# Shaping a minibinder against a peptidase C39 domain-containing protein

The starting design is a 79-residue minibinder with three helices, and its target is a peptidase C39 domain-containing protein from Comamonadaceae. All structures and outcomes here are computed, and none has been measured.

Target: MIMELELPSLRNEIKSENAEGLPVKVRQQLKYDCGVACLAMASGKPYADARAVFVSAGLSVKRMKRPYASNFKELQKALNDAGVPSRRKHFRGWDSVGQAAILKVFVRNGDWHWVYAGRDRVFGLFVHDPATDLPTFEHFPEDVMCLDIAFYEPSGCFIHIEKDECNGCLG

Starting design: QKLTDREIAEEVMRRFNGGRSVEDLEADYEEAKAELAEVEASSGSGSDDRRRRRRIRHLRIWIRAKKRLLKFLKRVQAQ

In silico complex, binder last:
Amino acid sequence: MIMELELPSLRNEIKSENAEGLPVKVRQQLKYDCGVACLAMASGKPYADARAVFVSAGLSVKRMKRPYASNFKELQKALNDAGVPSRRKHFRGWDSVGQAAILKVFVRNGDWHWVYAGRDRVFGLFVHDPATDLPTFEHFPEDVMCLDIAFYEPSGCFIHIEKDECNGCLG
Amino acid sequence: QKLTDREIAEEVMRRFNGGRSVEDLEADYEEAKAELAEVEASSGSGSDDRRRRRRIRHLRIWIRAKKRLLKFLKRVQAQ
Repeated sequence: MIMELELPSLRNEIKSENAEGLPVKVRQQLKYDCGVACLAMASGKPYADARAVFVSAGLSVKRMKRPYASNFKELQKALNDAGVPSRRKHFRGWDSVGQAAILKVFVRNGDWHWVYAGRDRVFGLFVHDPATDLPTFEHFPEDVMCLDIAFYEPSGCFIHIEKDECNGCLG
Repeated sequence: QKLTDREIAEEVMRRFNGGRSVEDLEADYEEAKAELAEVEASSGSGSDDRRRRRRIRHLRIWIRAKKRLLKFLKRVQAQ
């Protein structure tokens, strides 16, 4: 018997570091690199490694006015290059969002922004917005709800993340 | 399944706040207030004014939300 009181904590940290649960939020570090942050959260990579994937894809300089910005095709290619299979799905309300997703949301007057979203057994539906430290999750005391999920207005499609152990096995 | 307020605060700081401290969040809060003051003092016309008003709206929402989060975290720390 090992120190059993500590093993559950370590196991929970391992799960939350990766695809089964609630990843640690990665903040964007530049004005347009929200996609880099979402790649980091989806892949479990540190920000720097996710940014290197974008550099290798030519996104650091390809968009003269918006370095590291990405559209659906570019972000899905970056996910694939990082070993994270994904597919585009229709947004049919928040119930259509699975265990791991990257959503393109409007930020006032049609500006687009990438956020990571998913589902956790404890917090329920959550949104990790790389632009802010503010939490968004479904199961919370009223005092803690700092940014309502209704603040985010997803586009008609989103990127569904297929976890390698489960999604890789699906026919 | 249910977490206490302390457990919620710990998970929020670790998972939603990127492992940053309450002091970092306070600094972000003060920085956001300073930015709002700067943007409110600036002026422009046309598309610059629309962008300015949008930024003000976002900053006000973020400042209010940060204040509520800080209040919760400080209350939990005082227990």

Target residues are always labelled as such; all others belong to the binder. Helix 1 sets F16 against a largely hydrophobic patch of target L22, F123, F126, H128, P135 and F137. In the following loop, R20 forms a salt bridge with target D133, which also lies near D28 of helix 2. Helix 3 rests W62, A65 and K66 on target L134.

## 1. R14F/L69V

Problem: Is R14F/L69V predicted to hold the target more firmly than the starting design does?

Solution: No, far less firmly, and it has no reliable pose. Originally, R14 in helix 1 grazes target V24, and L69 in helix 3 grazes target L134 and P135. Such light contacts do not explain the loss.

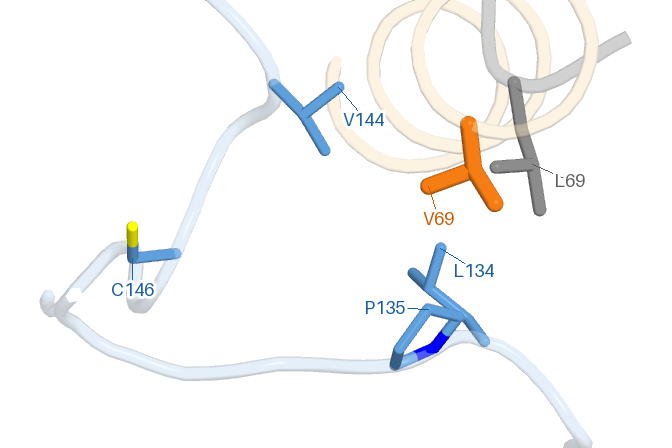
L69V near target L134 and P135, with the old side chain gray, the new one orange and target residues blue. Only one of the repeated predictions is pictured each time, with dashes for its possible hydrogen bonds; a bond that most other predictions lack is treated as absent in the text.

## 2. R15V/H58Y/A65N

Problem: Would ordering R15V/H58Y/A65N give me a better predicted binder?

Solution: No, a worse one, with an uncertain placement. Valine cannot make R15's side-chain hydrogen bond to the backbone of target L22. The other edits alter H58, against target V107 and R108, and A65, against target L134, so any of them could contribute.

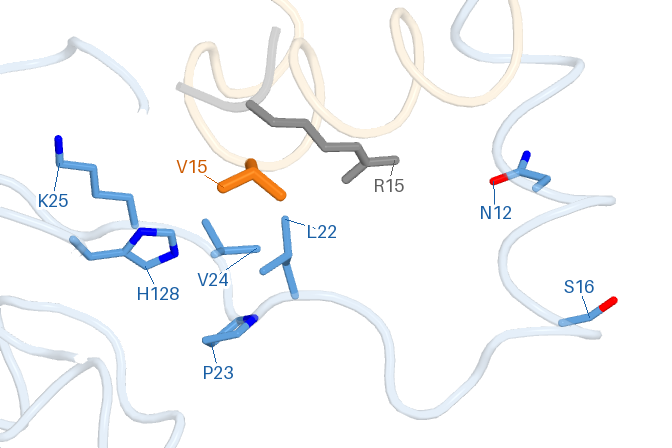
R15V near target L22, V24 and K25.

## 3. G18V/I61L/L69G

Problem: Is modelled binding better after G18V/I61L/L69G, or not?

Solution: It is worse, and no dependable pose emerges. Loop residue G18 skims target V24 and K25, while I61 packs against target F151. Valine may restrict the loop, and glycine at 69 may loosen helix 3.

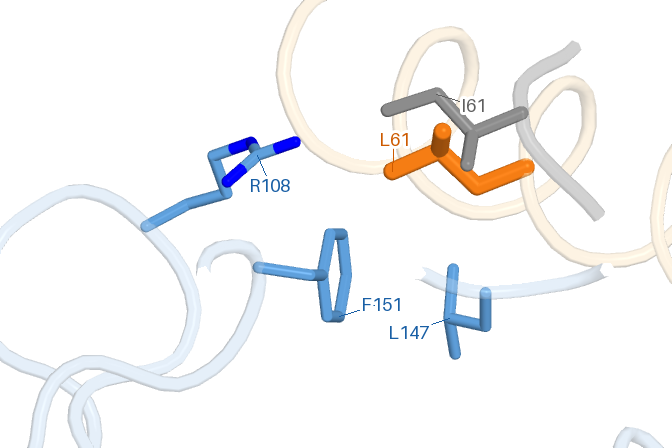
I61L near target L147 and F151, with the mutant overlaid on the earlier pose.

## 4. R15V/H58Y/W62I

Problem: How does R15V/H58Y/W62I affect the computed favourability of binding?

Solution: It goes up, making this mutant the current lead. V15 gives up arginine's side-chain hydrogen bond but still touches target L22 and bonds backbone to backbone with target K25. Y58 trades target V107 and R108 for the aromatic target F151. I62 keeps target L134 and exchanges target A131 for L147, plausibly a better hydrophobic fit.

Mutant 2 shares R15V/H58Y, so the difference between them lies in having W62I, lacking A65N, or both.

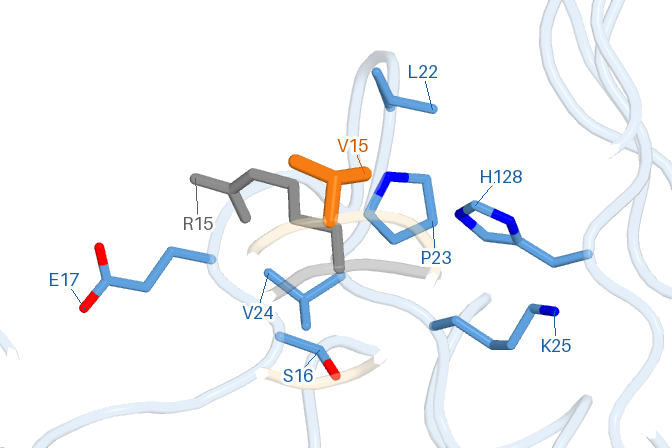
R15V near target L22, K25 and H128.

## 5. L69I/F72Y

Problem: Briefly, how is L69I/F72Y expected to fare against the current lead?

Solution: Far worse. In helix 3, I69 packs against target P135, which leucine only brushes, but Y72 loses phenylalanine's hold on target V144. The binder shifts, and R68 leaves target M145. The added hydroxyl may suit this nonpolar spot poorly, though the edits are not tested separately.

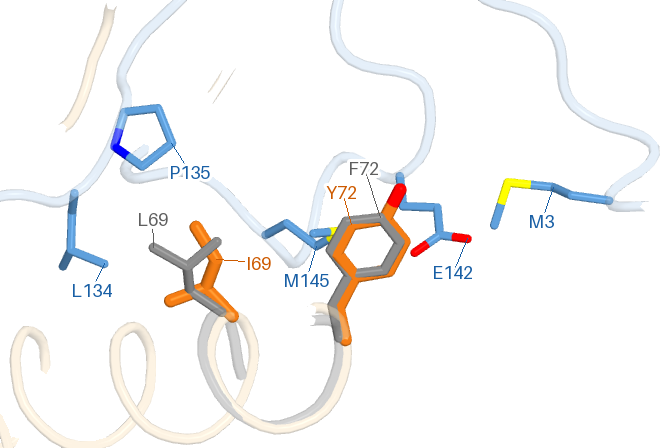
L69I/F72Y near target P135 and M145, with the old binder overlaid on the new pose.

## 6. R14E/N17Q/K66R

Problem: Is predicted binding lost with R14E/N17Q/K66R?

Solution: Yes, it declines. Position 14 still grazes target V24, and the longer Q17 gains packing and a hydrogen bond to the backbone of target D133. However, R66 stays on target L134 without the salt bridge to target D133 that K66 makes in the current lead. F16 also loses its backbone hydrogen bond to target K25. These losses may outweigh the gain.

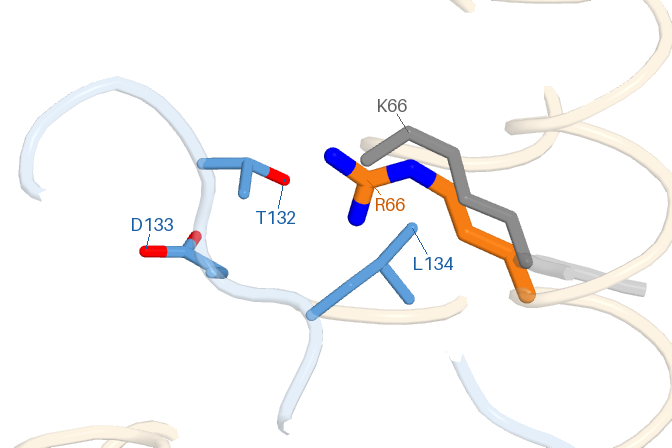
K66R near target D133 and L134.

## 7. R14Y/K66D

Problem: I'm curious: does R14Y/K66D grip the target more firmly in the model than the current lead?

Solution: No, much less firmly, with no trustworthy pose. R14 has little contact to lose, but K66D puts a negative charge where lysine pairs with target D133. Repulsion is a plausible contributor.

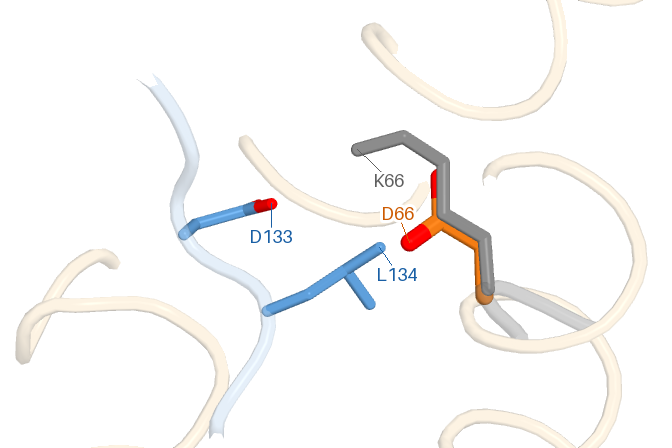
K66D near target D133 and L134, with the mutant overlaid on the earlier pose.

## 8. Q1S/N17L/R68K

Problem: Should I expect a better binder from ordering Q1S/N17L/R68K?

Solution: Yes, the prediction improves, and this becomes the current lead. S1 drops a faint contact with target R121, and K68 keeps arginine's place against target M145. L17, in helix 1, packs against target D133, which asparagine only grazes. As the pose adjusts, R20 also packs there and R54 leaves target N109. A closer fit around that aspartate may explain the gain.

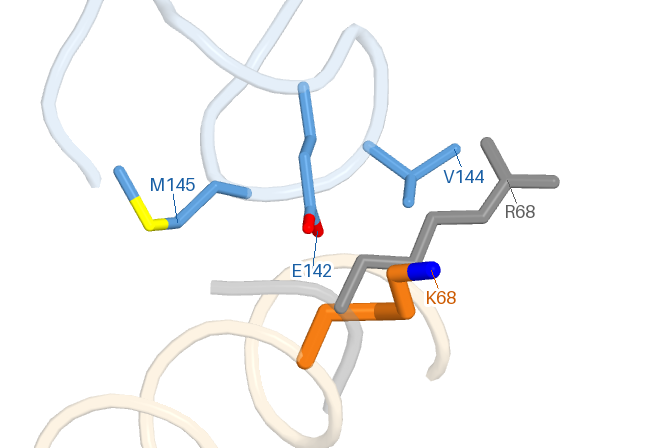
R68K near target V144 and M145.

## 9. L17Q/R20L/A65V

Problem: Does L17Q/R20L/A65V improve predicted binding, or not?

Solution: No, it is far worse, and the pose is unresolved. The edits replace L17's packing on target D133, remove the charge R20 uses to pair with it, and put a branched side chain beside target L134. Losing the salt bridge may matter.

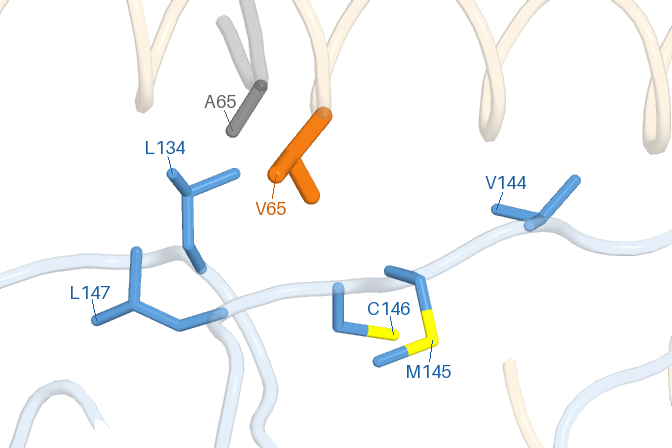
A65V near target L134 and L147.

## 10. S1D/R14L/L25N

Problem: What does S1D/R14L/L25N do to the computed favourability of binding?

Solution: It falls sharply. Position 1 stays free, and position 25 in helix 2 still grazes target D133. In the current lead, R14 hydrogen-bonds to target N12, whereas L14 merely brushes target V24. The binder moves, restoring R54's contact with target N109 but costing R20 its packing on target D133. The lost hydrogen bond may contribute.

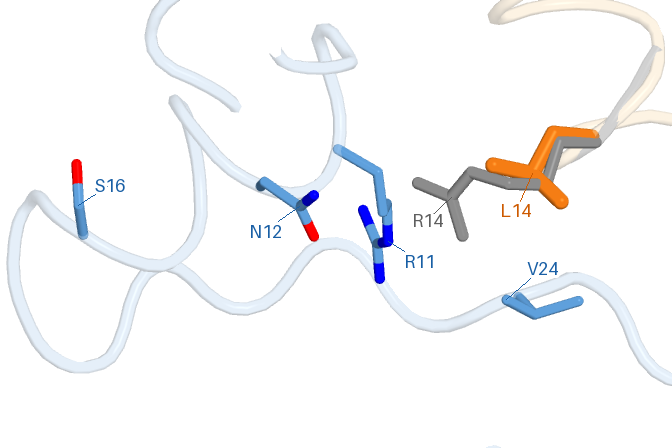
R14L near target N12 and V24.

## 11. S1L/R14Y/A65F

Problem: How does S1L/R14Y/A65F fare against the current lead in the predictions?

Solution: It fares worse, despite new contacts. L1 reaches target V122, Y14 trades target N12 for target L5 and V24, and F65 extends beyond target L134 to target C146 and L147. The added bulk may displace the binder, since the pose changes and L69 leaves target P135.

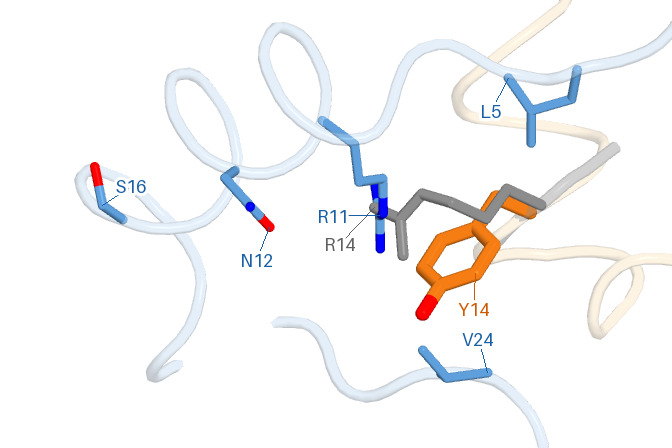
R14Y near target L5, N12 and V24.

## 12. R20P/A65G

Problem: Is binding expected to be lost with R20P/A65G?

Solution: Yes, it weakens. P20 cannot form the salt bridge with target D133, and G65 only brushes target L134, where alanine packs. In the shifted pose, L25 gains packing on target D133 while L69 leaves target P135. Both edits remove contacts, so either could be responsible.

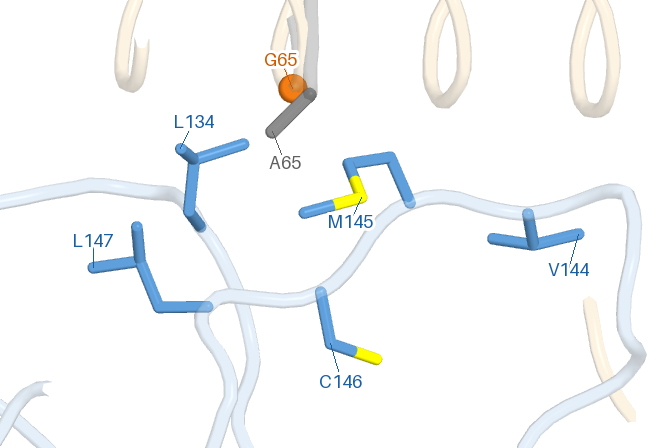
A65G near target L134 and M145.

## 13. I61M/L69Q

Problem: Is I61M/L69Q predicted to bind more firmly than the current lead?

Solution: No, far less firmly. M61 reaches target F151, whereas I61 only grazes target L147. The binder shifts, and the polar Q69 lies against target L134, whereas leucine rests on target P135. Every mutant replacing L69 has fallen behind, suggesting that leucine's shape matters, although each carries other edits.

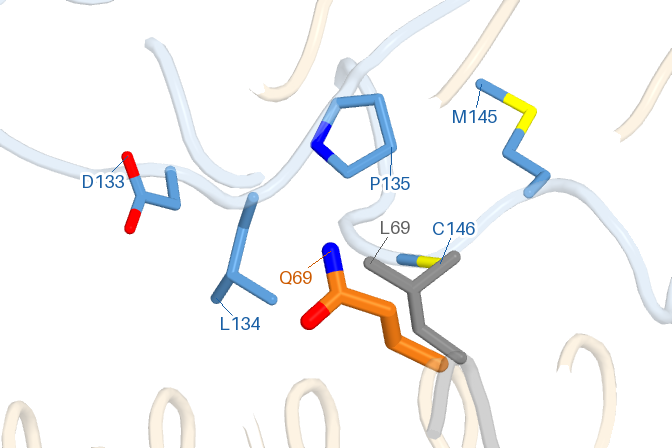
L69Q near target L134 and P135.

## 14. D5G/V15P

Problem: Would ordering D5G/V15P get me a better binder, going by the model?

Solution: No, a much worse one. G5 loses a faint contact with target I2, while P15 keeps valine's contacts with target L22 and K25. L25 gains packing on target D133, but E11, V12 and L17 lose theirs on target F123, F137 and D133, respectively. Glycine and proline both tend to destabilize helices, which may unseat helix 1.

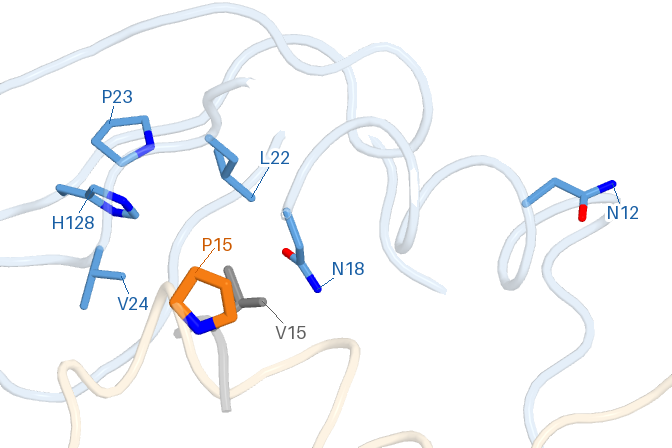
V15P near target L22 and V24.

## 15. D28S/A65N

Problem: Is computed binding better after D28S/A65N, or not?

Solution: Better, yes, and this becomes the current lead. S28 removes a negative charge beside target D133, probably easing repulsion. N65 keeps target L134 and adds target L147, which I62 releases as the pose shifts. Y58 gains target N109. A65N also appears in the weaker mutant 2, so its value may depend on its neighbours.

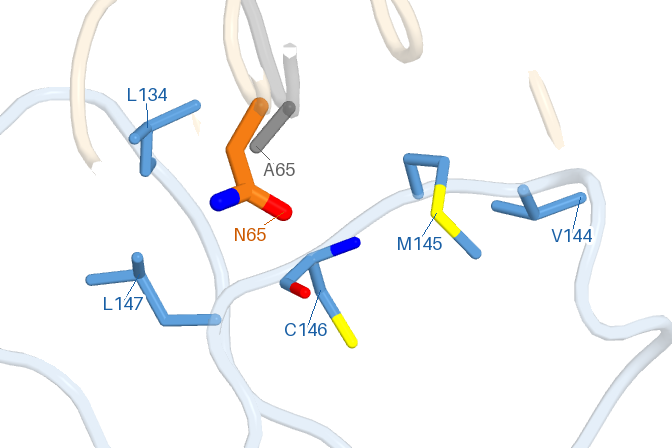
A65N near target L134 and L147.

## 16. I8L/R55H

Problem: How does I8L/R55H change the predicted favourability of binding?

Solution: It is about the same, so the current lead stays. L8 in helix 1 keeps target F140 and adds target F123. In helix 3, H55 brushes target N109, where arginine has no lasting contact. N65 loses target L147, perhaps offsetting these gains.

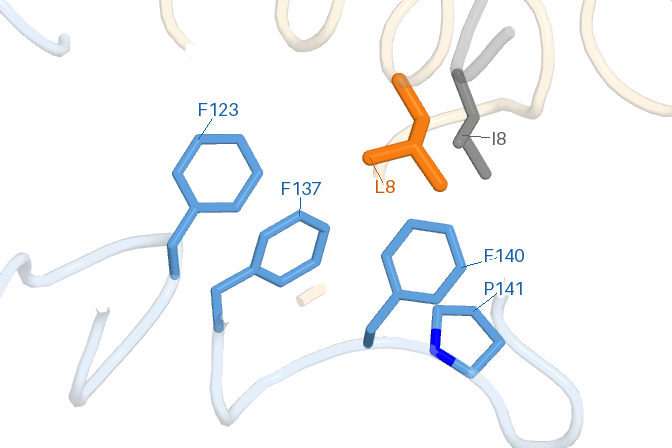
I8L near target F123 and F140.

## 17. L3W/V12K/N65Y

Problem: How is L3W/V12K/N65Y expected to fare beside the current lead?

Solution: Far worse, with no credible pose. L3 only skims target V122, but V12 packs against target F123 and F137, an unwelcoming site for charged lysine. Tyrosine at 65 may also crowd target L134 and L147.

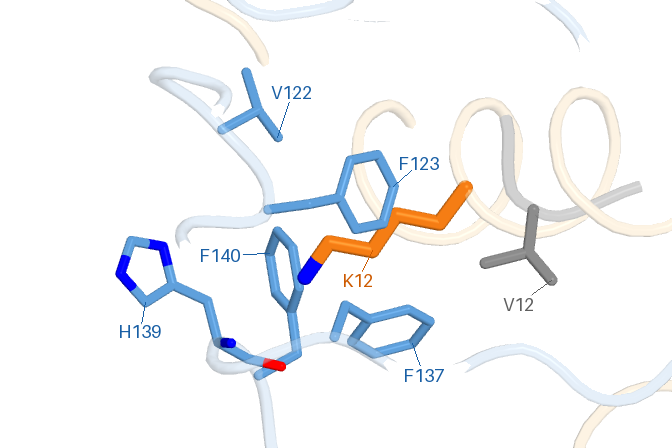
V12K near target F123 and F137, with the mutant overlaid on the earlier pose.

## What this target wants from a binder

The best design is mutant 15, which carries Q1S/R15V/N17L/D28S/H58Y/W62I/A65N/R68K. Its interface is modelled confidently, and it is predicted to bind far better than the start.

Final design: SKLTDREIAEEVMRVFLGGRSVEDLEASYEEAKAELAEVEASSGSGSDDRRRRRRIRYLRIIIRNKKKLLKFLKRVQAQ

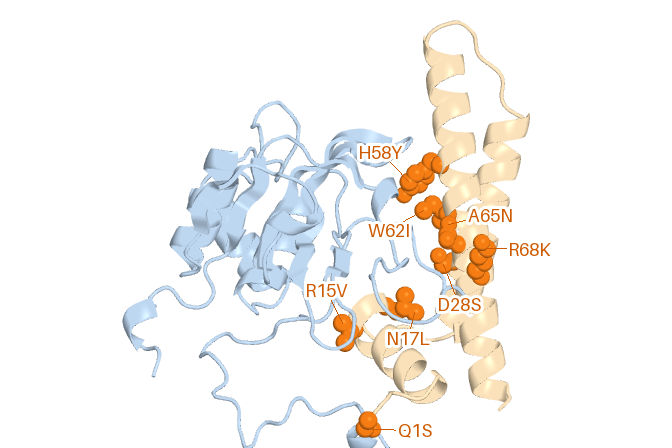
The final complex, with the target pale blue, the binder pale orange and side chains that differ from the start as orange spheres.

On helix 1, the predictions favor hydrophobic side chains: I8 or leucine against target F140, V12 against target F123 and F137, V15 against target L22, and F16 in the aromatic patch. Around target D133, they favor packing from L17 and L25, a positive R20 and a neutral residue at 28.

On helix 3, they favor R57 hydrogen-bonding to target N109, Y58 and I61 against target F151, and F72 against target V144. Target L134 is best served by I62, a modestly sized N65 and K66.

The predictions discourage negative charge near target D133, charge at 12, aromatic bulk at 65, glycine or proline within the helices, and replacing R14, R20 or L69. Because every mutant combines edits, these preferences are inferences, and extra contacts alone do not assure better predicted binding.